# Reshaping a nanobody against an AbfB domain-containing protein

The target was an AbfB domain-containing protein from Actinomycetes.

Target sequence: MAAEIDSSHIIDEASEHPLISVSQDAMWQLVPGLASSAGVSFRSVNHPDRYLRHTNYVLTPAANDGSSTFAADATFHRVAGLADPTWTSFRSHNFPDRHIRHADYVLRIDPISTASPAVDRQDATFRTGY

Starting nanobody, numbered sequentially along the chain: QVKLEESGGGLVQAGGSLRLSCAASERPSGSYIDAWFRQAPGAEREFVAVIGGSDGKTYYADSVKGRFTISRDNAKVTVYLQMNNLKREDTAVYFCAVMSMSKESRGWEIETYWGQGTQVTVSS

Predicted complex (target, then binder):
């Protein structure tokens, strides 16, 4: 199943920036995690050699270089949604206090817990329909 | 819920053309993209083409670039795939997909809607 999660390019119907609306990496497929089969990685549908990985806490599409560091940066664990336990949050494999969250048209990993403000927990909570 | 219905598949000779249509029951809320995928027997479903919801920017798999064109008619809420110079390797069930991302009260909803598929068979 493919889901659209883009670290720096979210489709924005009102935006005049072409890279924000549709990018080569706009569509993502959940696959077994590169560092742990218990987790997931996000593989680009358009460029299957690319995965979302965090760099300076921002998720960016990058080609898999085969290193253990890349694999860890690109691996996330599904957990109960921080704002609603029937939804999903994605905890970073190598920064386990951090979760994927949407912020200002980017995806990033930030320190968010059940004690965080509601808006931060909501921004880190996702439902994928499939 | 968005429901997708593909049409336009069929049998065609190599070198021929077909135009696939994907009619949606409604326009998805939030940000969205439209895409075509295909699946040959015994293979994984593979990406064919994508078009952005607002800017109309398009991207294609290398295997179809220059031969296939994705387009959208917003008034009819319909996406098309024009397939030219068809090859035997293009034989597959073609699926349309719509993917959207929207902010809800509980968080971000990412929806992927799939059609049931339409068969394209390229002979000779």
């Amino acid at each position: 199943m493919a889901a659209e999660i883009d670290s720096s390019h979210i489709i924005d119907e009102a935006s005049e920036h072409p890279l924000i609306s549709v990018s080569q990496d706009a569509m993502w497929q959940l696959v077994p995690g590169l560092a742990s089969s218990a987790g997931v990685s996000f593989r680009s549908v358009n460029h299957p050699d690319r995965y979302l990985r965090h760099t300076n806490y921002v998720l960016t599409p990058a080609a898999n270089d085969g290193s253990s560091t890349f694999a860890a940066d690109a691996t996330f664990h599904r957990v109960a949604g921080l704002a609603d336990p029937t939804w999903t949050s994605f905890r970073s494999h190598n920064f386990p206090d951090r979760h994927i969250r949407h912020a200002d048209y980017v995806l990033r990993i930030d320190p968010i817990s059940t004690a965080s403000p509601a808006v931060d927990r909501q921004d880190a909570t996702f439902r994928t329909g499939y | 819920q968005v429901k997708l219905e593909e049409s336009g598949g069929g049998l065609v000779q190599a070198g021929g053309s077909l135009r696939l249509s994907c009619a949606a029951s409604e326009r998805p809320s939030g940000s969205y993209i439209d895409a075509w995928f295909r699946q040959a027997p015994g293979a994984e479903r593979e990406f064919v083409a994508v078009i952005g919801g607002s800017d109309g920017k398009t991207y294609y798999a290398d295997s179809v670039k220059g031969r296939f064109t994705i387009s959208r008619d917003n008034a009819k809420v319909t996406v098309y795939l024009q397939m030219n110079n068809l090859k035997r390797e293009d034989t597959a069930v073609y699926f349309c997909a719509v993917m959207s991302m929207s902010k809800e009260s509980r968080g971000w909803e990412i929806e992927t809607y799939w059609g049931q598929g339409t068969q394209v068979t390229v002979s000779s």

Every structure and binding outcome here came from prediction, and none from measurement.

## Trial 1

The nanobody received lysine in place of Ser54 in CDR2 and tyrosine in place of Trp108 in CDR3. Ser54 had grazed target Glu13. Trp108 had rested against target His102, Asp123 and Phe126, hydrogen-bonding to Asp123 and pairing its backbone with Thr125 and Arg127.

The variant ranked about level with the start, which remained the running best. Lys54 found no lasting partner. Tyr108 kept the backbone pairing and hydrogen-bonded to target His102, perhaps offsetting the loss of its Asp123 contacts.

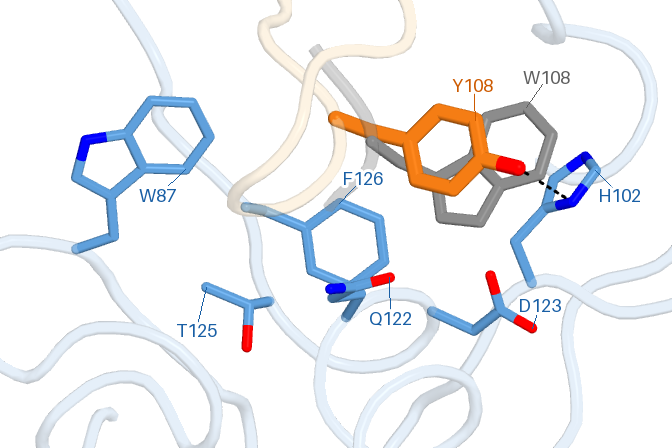
Tyrosine (orange) in place of Trp108 (gray), with target residues including His102, Asp123 and Phe126 in blue. Each close-up shows one of several predicted models, with close polar atoms joined by dashes; the text counts only contacts that most of the models share.

## Trial 2

Tyrosine in place of Trp108 was tried alone, changing the ring that lay against target His102, Asp123 and Phe126.

Predicted binding hardly changed, and the replacement was not kept. Tyr108 touched all three residues and preserved the backbone pairing, while its hydrogen bond moved from Asp123 to His102. Either ring apparently suited this site.

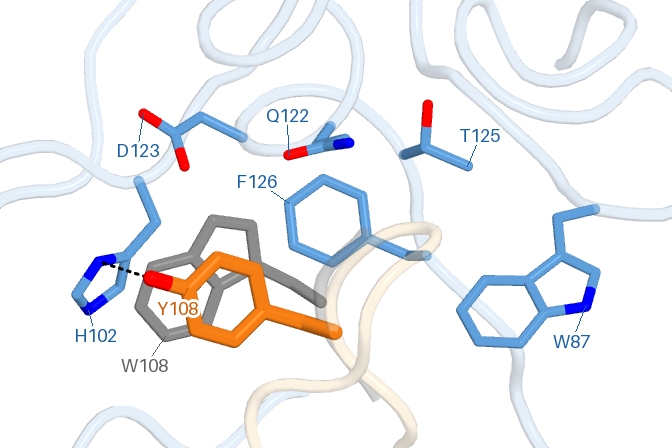
Tyrosine in place of Trp108, beside target His102, Asp123, Thr125 and Phe126.

## Trial 3

CDR3 took tyrosine in place of Ile110, which had touched target Thr128 and formed backbone hydrogen bonds with Arg127 and Gly129.

This was predicted to strengthen binding and became the running best. In a shifted pose, Tyr110 kept those contacts, reached target Phe126 and hydrogen-bonded to His102. A longer, aromatic side chain with a polar tip probably used surface that isoleucine could not reach.

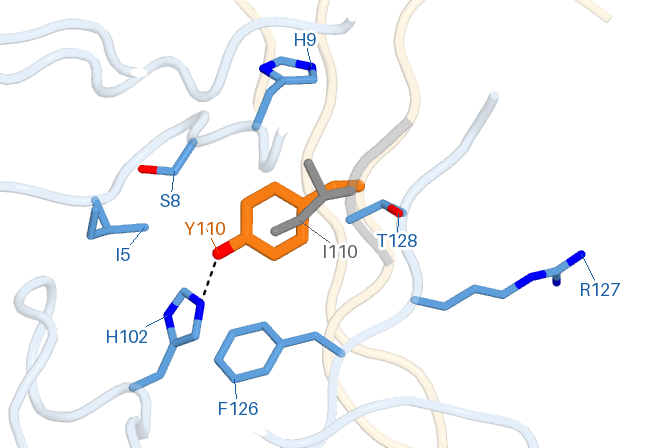
Tyrosine in place of Ile110, near target His102, Phe126, Arg127 and Thr128.

## Trial 4

Three replacements came together: histidine in place of Ser54, leucine in place of Met99 and serine in place of Met101. Ser54 had no stable contact, while Met99 had leaned on target Pro18 and Ile20, and Met101 on His102.

The variant came out far behind in the prediction and was dropped. It could not be placed reliably on the target. Losing two long, flexible methionines may have cost hydrophobic contact, but no single replacement could be blamed.

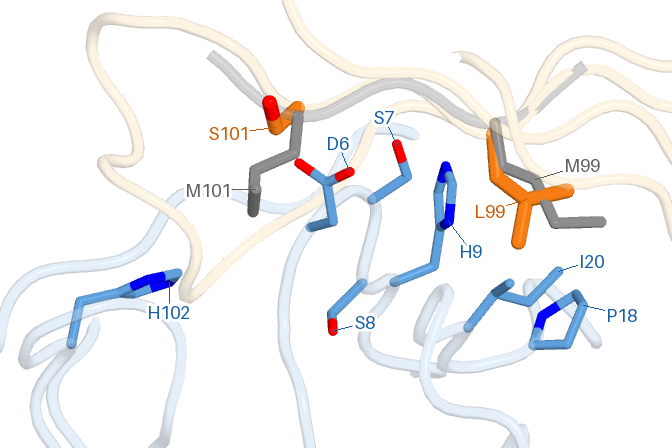
Leucine in place of Met99 and serine in place of Met101, overlaid on the earlier pose near target Pro18, Ile20 and His102.

## Trial 5

Asparagine went in place of Thr112, a CDR3 residue that had only brushed target Pro18.

The ranking was essentially unchanged, so threonine stayed. Asn112 made glancing contact with target His17, Gly129 and Tyr130, which suggested a peripheral position where either small polar residue would serve.

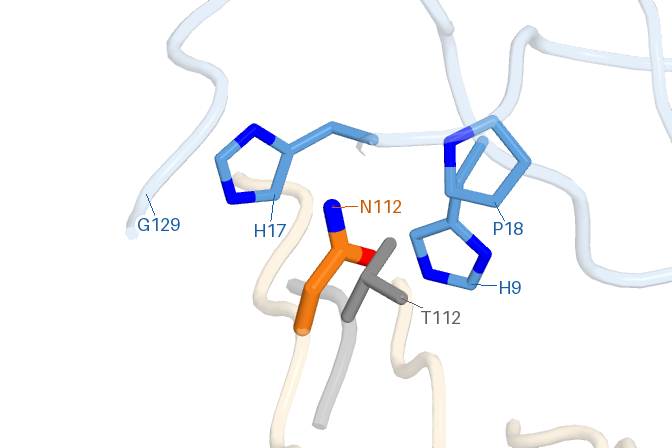
Asparagine in place of Thr112, near target His17, Pro18 and Gly129.

## Trial 6

This trial put histidine in place of Ile33, tyrosine in place of Met101 and phenylalanine in place of Lys103. Ile33, in CDR1, had touched target Ile20. In CDR3, Met101 had touched target His102, and Lys103 had formed a salt bridge with Asp123.

The result was far inferior by the score and was discarded. No dependable pose emerged. Phenylalanine could not keep the salt bridge, and histidine made a hydrophobic contact more polar, so either might have contributed, as might the bulkier tyrosine.

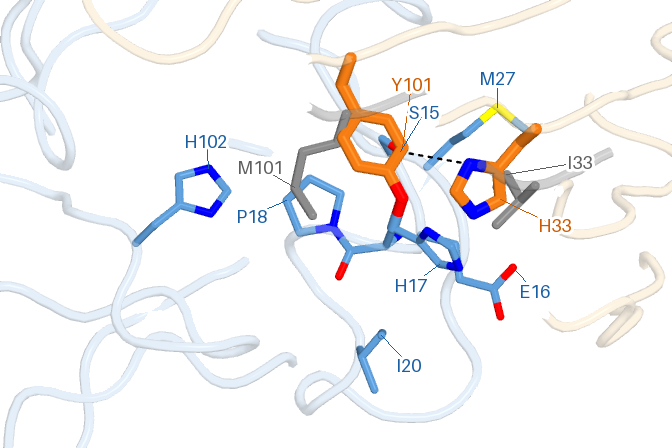
Tyrosine in place of Met101 and histidine in place of Ile33, with target Ile20, Met27 and His102.

## Trial 7

The variant carried serine in place of Lys57, serine in place of Gly107 and glutamate in place of Tyr110. Lys57 had no regular partner, and Gly107 had skimmed target Trp87, Gln122 and Thr125. Tyr110 had engaged target His102 and the stretch from Phe126 to Gly129.

It ranked far lower and was set aside. Its placement was too uncertain to reveal contacts. Exchanging a packed ring for a negative charge was one plausible cost, and restricting the glycine's backbone another.

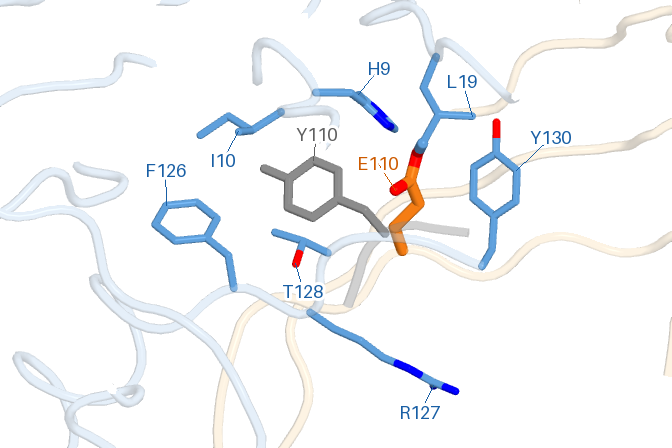
Glutamate in place of Tyr110, with target Phe126, Arg127 and Thr128.

## Trial 8

CDR2 received arginine in place of Ser54 and aspartate in place of Tyr59. The serine had no persistent contact, while the tyrosine had lain against target Ser23 and Gln24.

The pair came out ahead in the prediction and joined Tyr110 in the running best. Asp59 still touched target Gln24 and added hydrogen bonds to Asn46 and His47. As the pose shifted, binder Ile33 met target Met27. A short hydrogen-bond acceptor seemed well matched to that polar loop, although Arg54, which had no steady partner here, was not tested separately.

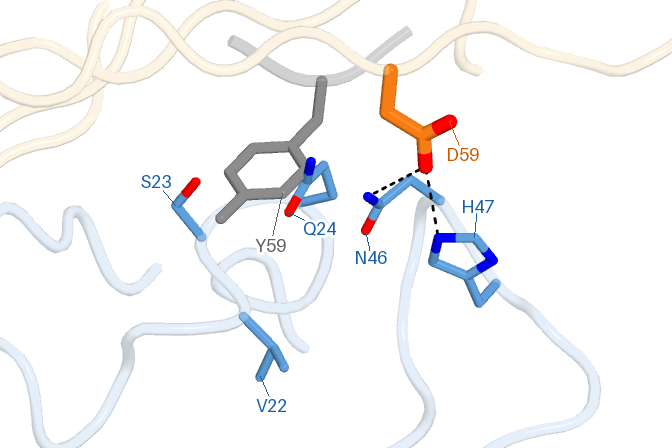
Aspartate in place of Tyr59, near target Gln24, Asn46 and His47.

## Trial 9

Next came alanine in place of Gly53, glycine in place of Asp55 and phenylalanine in place of Gly107. Gly53 had no consistent contact, Asp55 had hydrogen-bonded to target Ser23, and Gly107 had lightly touched target Trp87, Gln122 and Thr125.

These replacements were predicted to weaken binding greatly, and none was kept. Without a trustworthy pose, the cause stayed open. A large ring at 107 may have crowded the neighbouring backbone pairing, while moving a glycine could have reshaped CDR2.

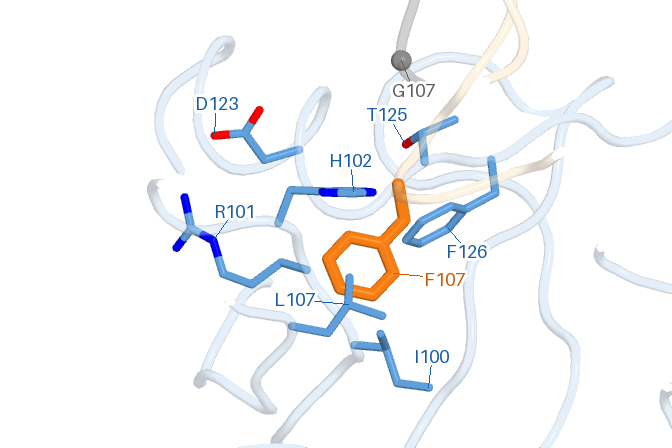
Phenylalanine in place of Gly107, overlaid on the earlier pose near target His102, Asp123 and Thr125.

## Trial 10

Glutamine went in place of Tyr32 and serine in place of Trp108. Tyr32 had no settled contact, whereas Trp108 had nestled against target His102, Asp123 and Phex126.

The design fell far behind in the prediction, leaving the running best unchanged. No reliable arrangement was found. Serine was probably too small to stand in for the ring as tyrosine had, though an indirect effect from position 32 remained possible.

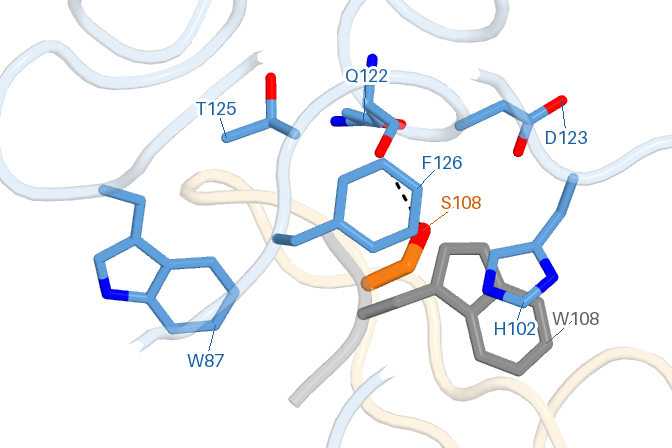
Serine in place of Trp108, with target His102, Asp123 and Phe126.

## Trial 11

The replacements were leucine in place of Asp59 and arginine in place of Ser105. Asp59 had touched target Gln24 and hydrogen-bonded to Asn46 and His47, and the backbone of Ser105 had bonded to target Gln122.

This variant ranked much lower and was not carried forward. Arg105 kept the backbone bond, but Leu59 lost both hydrogen bonds and settled against target Ala26. In the altered pose, binder Ile33 and Val50 left target Met27, and binder Phe37 left Val45. Those losses apparently outweighed new contacts with target Val22 and Trp87.

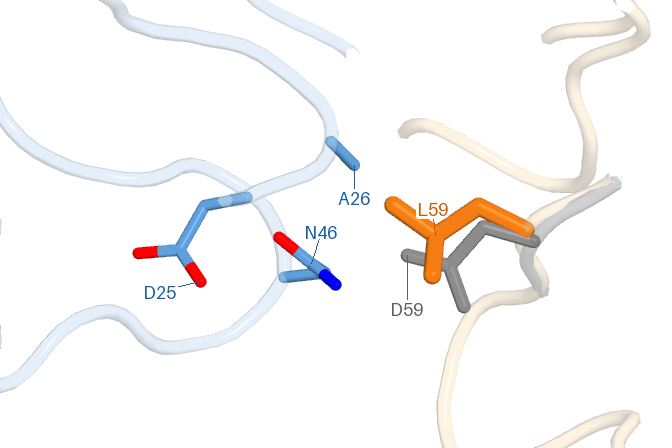
Leucine in place of Asp59, with the old binder overlaid on the new pose near target Asp25, Ala26 and Asn46.

## Trial 12

Asparagine was tried in place of Glu109, which had lain against target Arg127 and formed a salt bridge with it.

The two designs were about even by the score, and glutamate stayed. Asn109 hydrogen-bonded to target Arg127 and touched Trp87, while binder Glu111 took over the salt bridge. Binder Arg106 also no longer sat near the like charge of Arg127. The rearrangement seemed to compensate for the removed charge.

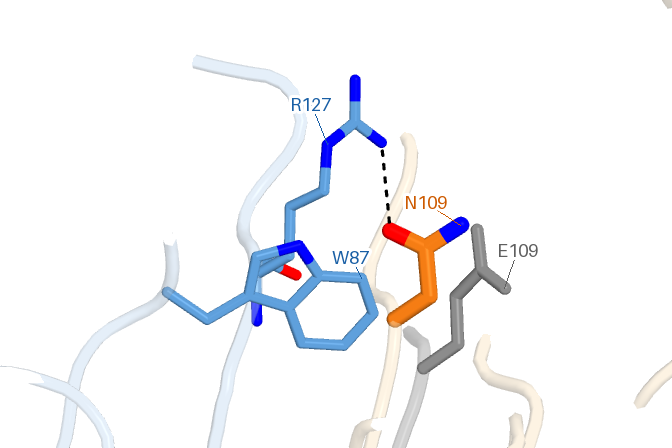
Asparagine in place of Glu109, beside target Trp87 and Arg127.

## Trial 13

This trial combined leucine in place of Gly52, tyrosine in place of Trp108 and asparagine in place of Glu109. Gly52, in CDR2, had no lasting contact. Trp108 had sat against target His102, Asp123 and Phe126, and Glu109 had paired with Arg127.

The combination ranked higher and became the running best. Leu52 grazed target Ala26, and Tyr108 kept the backbone pairing and contact with target His102 and Asp123. Asn109 again engaged target Trp87 and Arg127, with binder Glu111 supplying the salt bridge. Both CDR3 replacements had been neutral alone, so the gain may have come from Leu52 or from the combination. The contacts did not settle which.

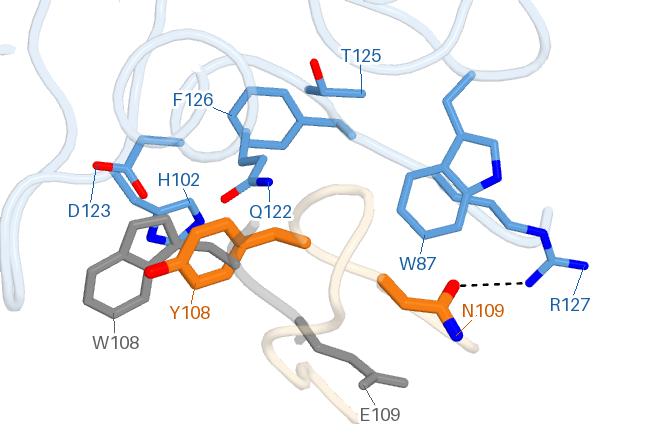
Tyrosine in place of Trp108 and asparagine in place of Glu109, near target Trp87, His102, Asp123 and Arg127.

## Trial 14

The nanobody took asparagine in place of Asp59, histidine in place of Ser105 and aspartate in place of Asn109. On the target, Asp59 had bonded to Asn46 and His47, Ser105 to Gln122, and Asn109 to Arg127.

Predicted binding weakened sharply, and the variant was dropped. Asn59 held only target Asn46, His105 kept the backbone bond, and Asp109 formed a salt bridge with target Arg127. A salt bridge that binder Arg54 had by then made with target Glu16 disappeared. The CDR2 losses offered a likely, though unisolated, explanation.

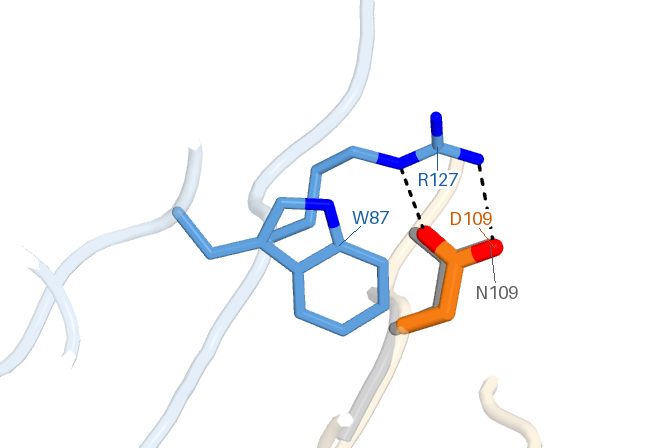
Aspartate in place of Asn109, beside target Trp87 and Arg127.

## Trial 15

Serine went in place of Lys103 and phenylalanine in place of Tyr108. Lys103 had made only faint contact with target Asp123, while Tyr108 had rested on His102 and Asp123.

The pair proved far inferior by the score and was not kept. Its pose was unresolved, and the old contacts did not explain so large a drop. Losing the tyrosine hydroxyl, or the positive charge near target Asp123, may have mattered.

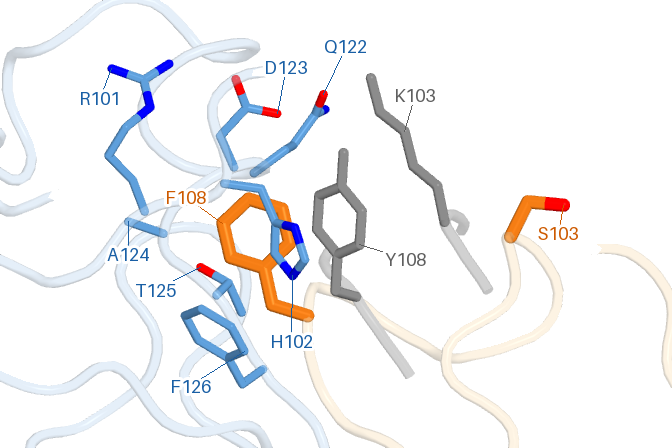
Phenylalanine in place of Tyr108 and serine in place of Lys103, overlaid on the earlier pose near target His102 and Asp123.

## Trial 16

CDR3 received threonine in place of Ser100, which had no sustained contact with the target.

The prediction was close to a tie, so serine remained. Although the pose moved, Thr100 found no partner either, and its extra methyl group presumably had little to act on.

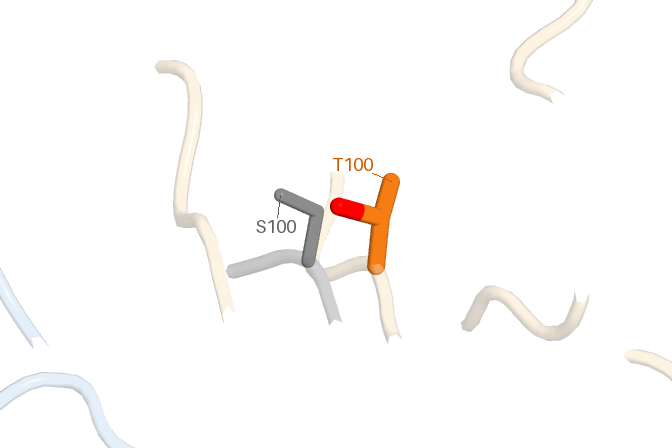
Threonine in place of Ser100, with no target residue close enough to draw.

## Trial 17

The variant had isoleucine in place of Ser31, tyrosine in place of Asp59 and leucine in place of Tyr108. Ser31 had no stable partner. Asp59 had bonded to target Asn46 and His47, and Tyr108 had touched target His102 and Asp123.

It ranked far below the running best and was discarded. The complex could not be modelled with confidence. Removing the CDR2 carboxylate and the CDR3 ring together may have disturbed two anchors at once.

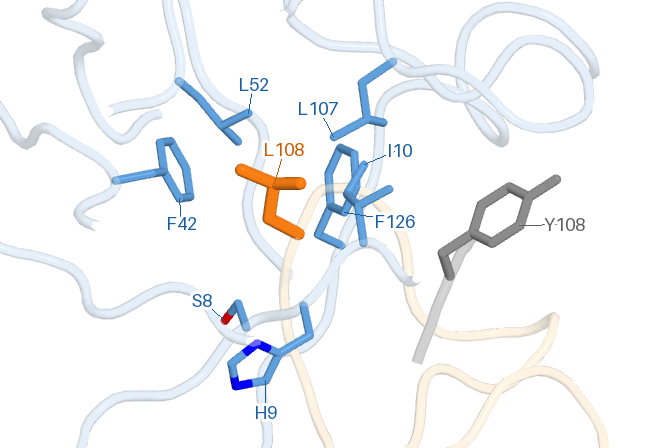
Leucine in place of Tyr108, overlaid on the earlier pose with target His9, Ile10 and Phe126.

## Trial 18

Glutamine went in place of each of Tyr32, Arg106 and Asn109. Tyr32 had no regular contact. Arg106 had lain against target Trp87 and formed a salt bridge with Asp84, while Asn109 had engaged target Trp87 and Arg127.

The variant came out behind in the prediction and was not adopted. Gln106 kept its neighbours but lost the salt bridge, and Gln109 bonded to target Arg127 but left Trp87. Binder Glu111 lost its bridge to Arg127, and binder Ile33 its contact with target Met27. The extra hydrogen bonding probably could not repay two lost charge pairs.

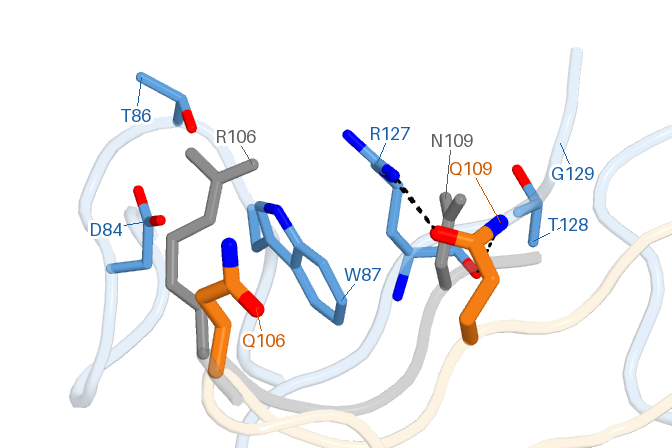
Glutamine in place of Arg106 and of Asn109, near target Asp84, Trp87 and Arg127.

## What the predictions favored

The overall best was the design from trial 13, carrying Leu52, Arg54, Asp59, Tyr108, Asn109 and Tyr110. It ranked far above the start, and its interface was predicted with moderate confidence.

Final sequence: QVKLEESGGGLVQAGGSLRLSCAASERPSGSYIDAWFRQAPGAEREFVAVILGRDGKTDYADSVKGRFTISRDNAKVTVYLQMNNLKREDTAVYFCAVMSMSKESRGYNYETYWGQGTQVTVSS

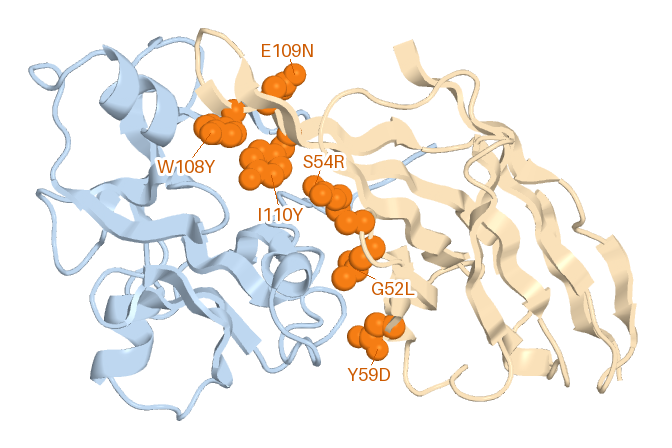
The final complex, with the target pale blue, the binder pale orange and the side chains that differ from the start as orange spheres.

The predictions favored a CDR3 whose backbone, at positions 108 and 110, paired with target Thr125, Arg127 and Gly129. Tyrosine at binder position 110, reaching target His102 and Phe126, was the only gain traced to a single replacement. Position 108 suited an aromatic ring able to hydrogen-bond, either tryptophan or tyrosine. Position 109 accepted glutamate, or asparagine with binder Glu111 pairing with target Arg127. Binder Arg106 matched target Asp84 and Trp87.

In CDR2, the predictions favored Asp59 facing target Asn46 and His47, together with Arg54 near target Glu16. The hydrophobic binder residues Ile33, Phe37, Phe47, Val50 and Met99 gathered around target Met27, with both phenylalanines also reaching Val45.

The changes to avoid were less certain, because each came with others. Lower-ranked binders included those that lost the ring at 108 or 110, enlarged Gly107, replaced Met101, or removed the charge from Asp59, Lys103 or Arg106.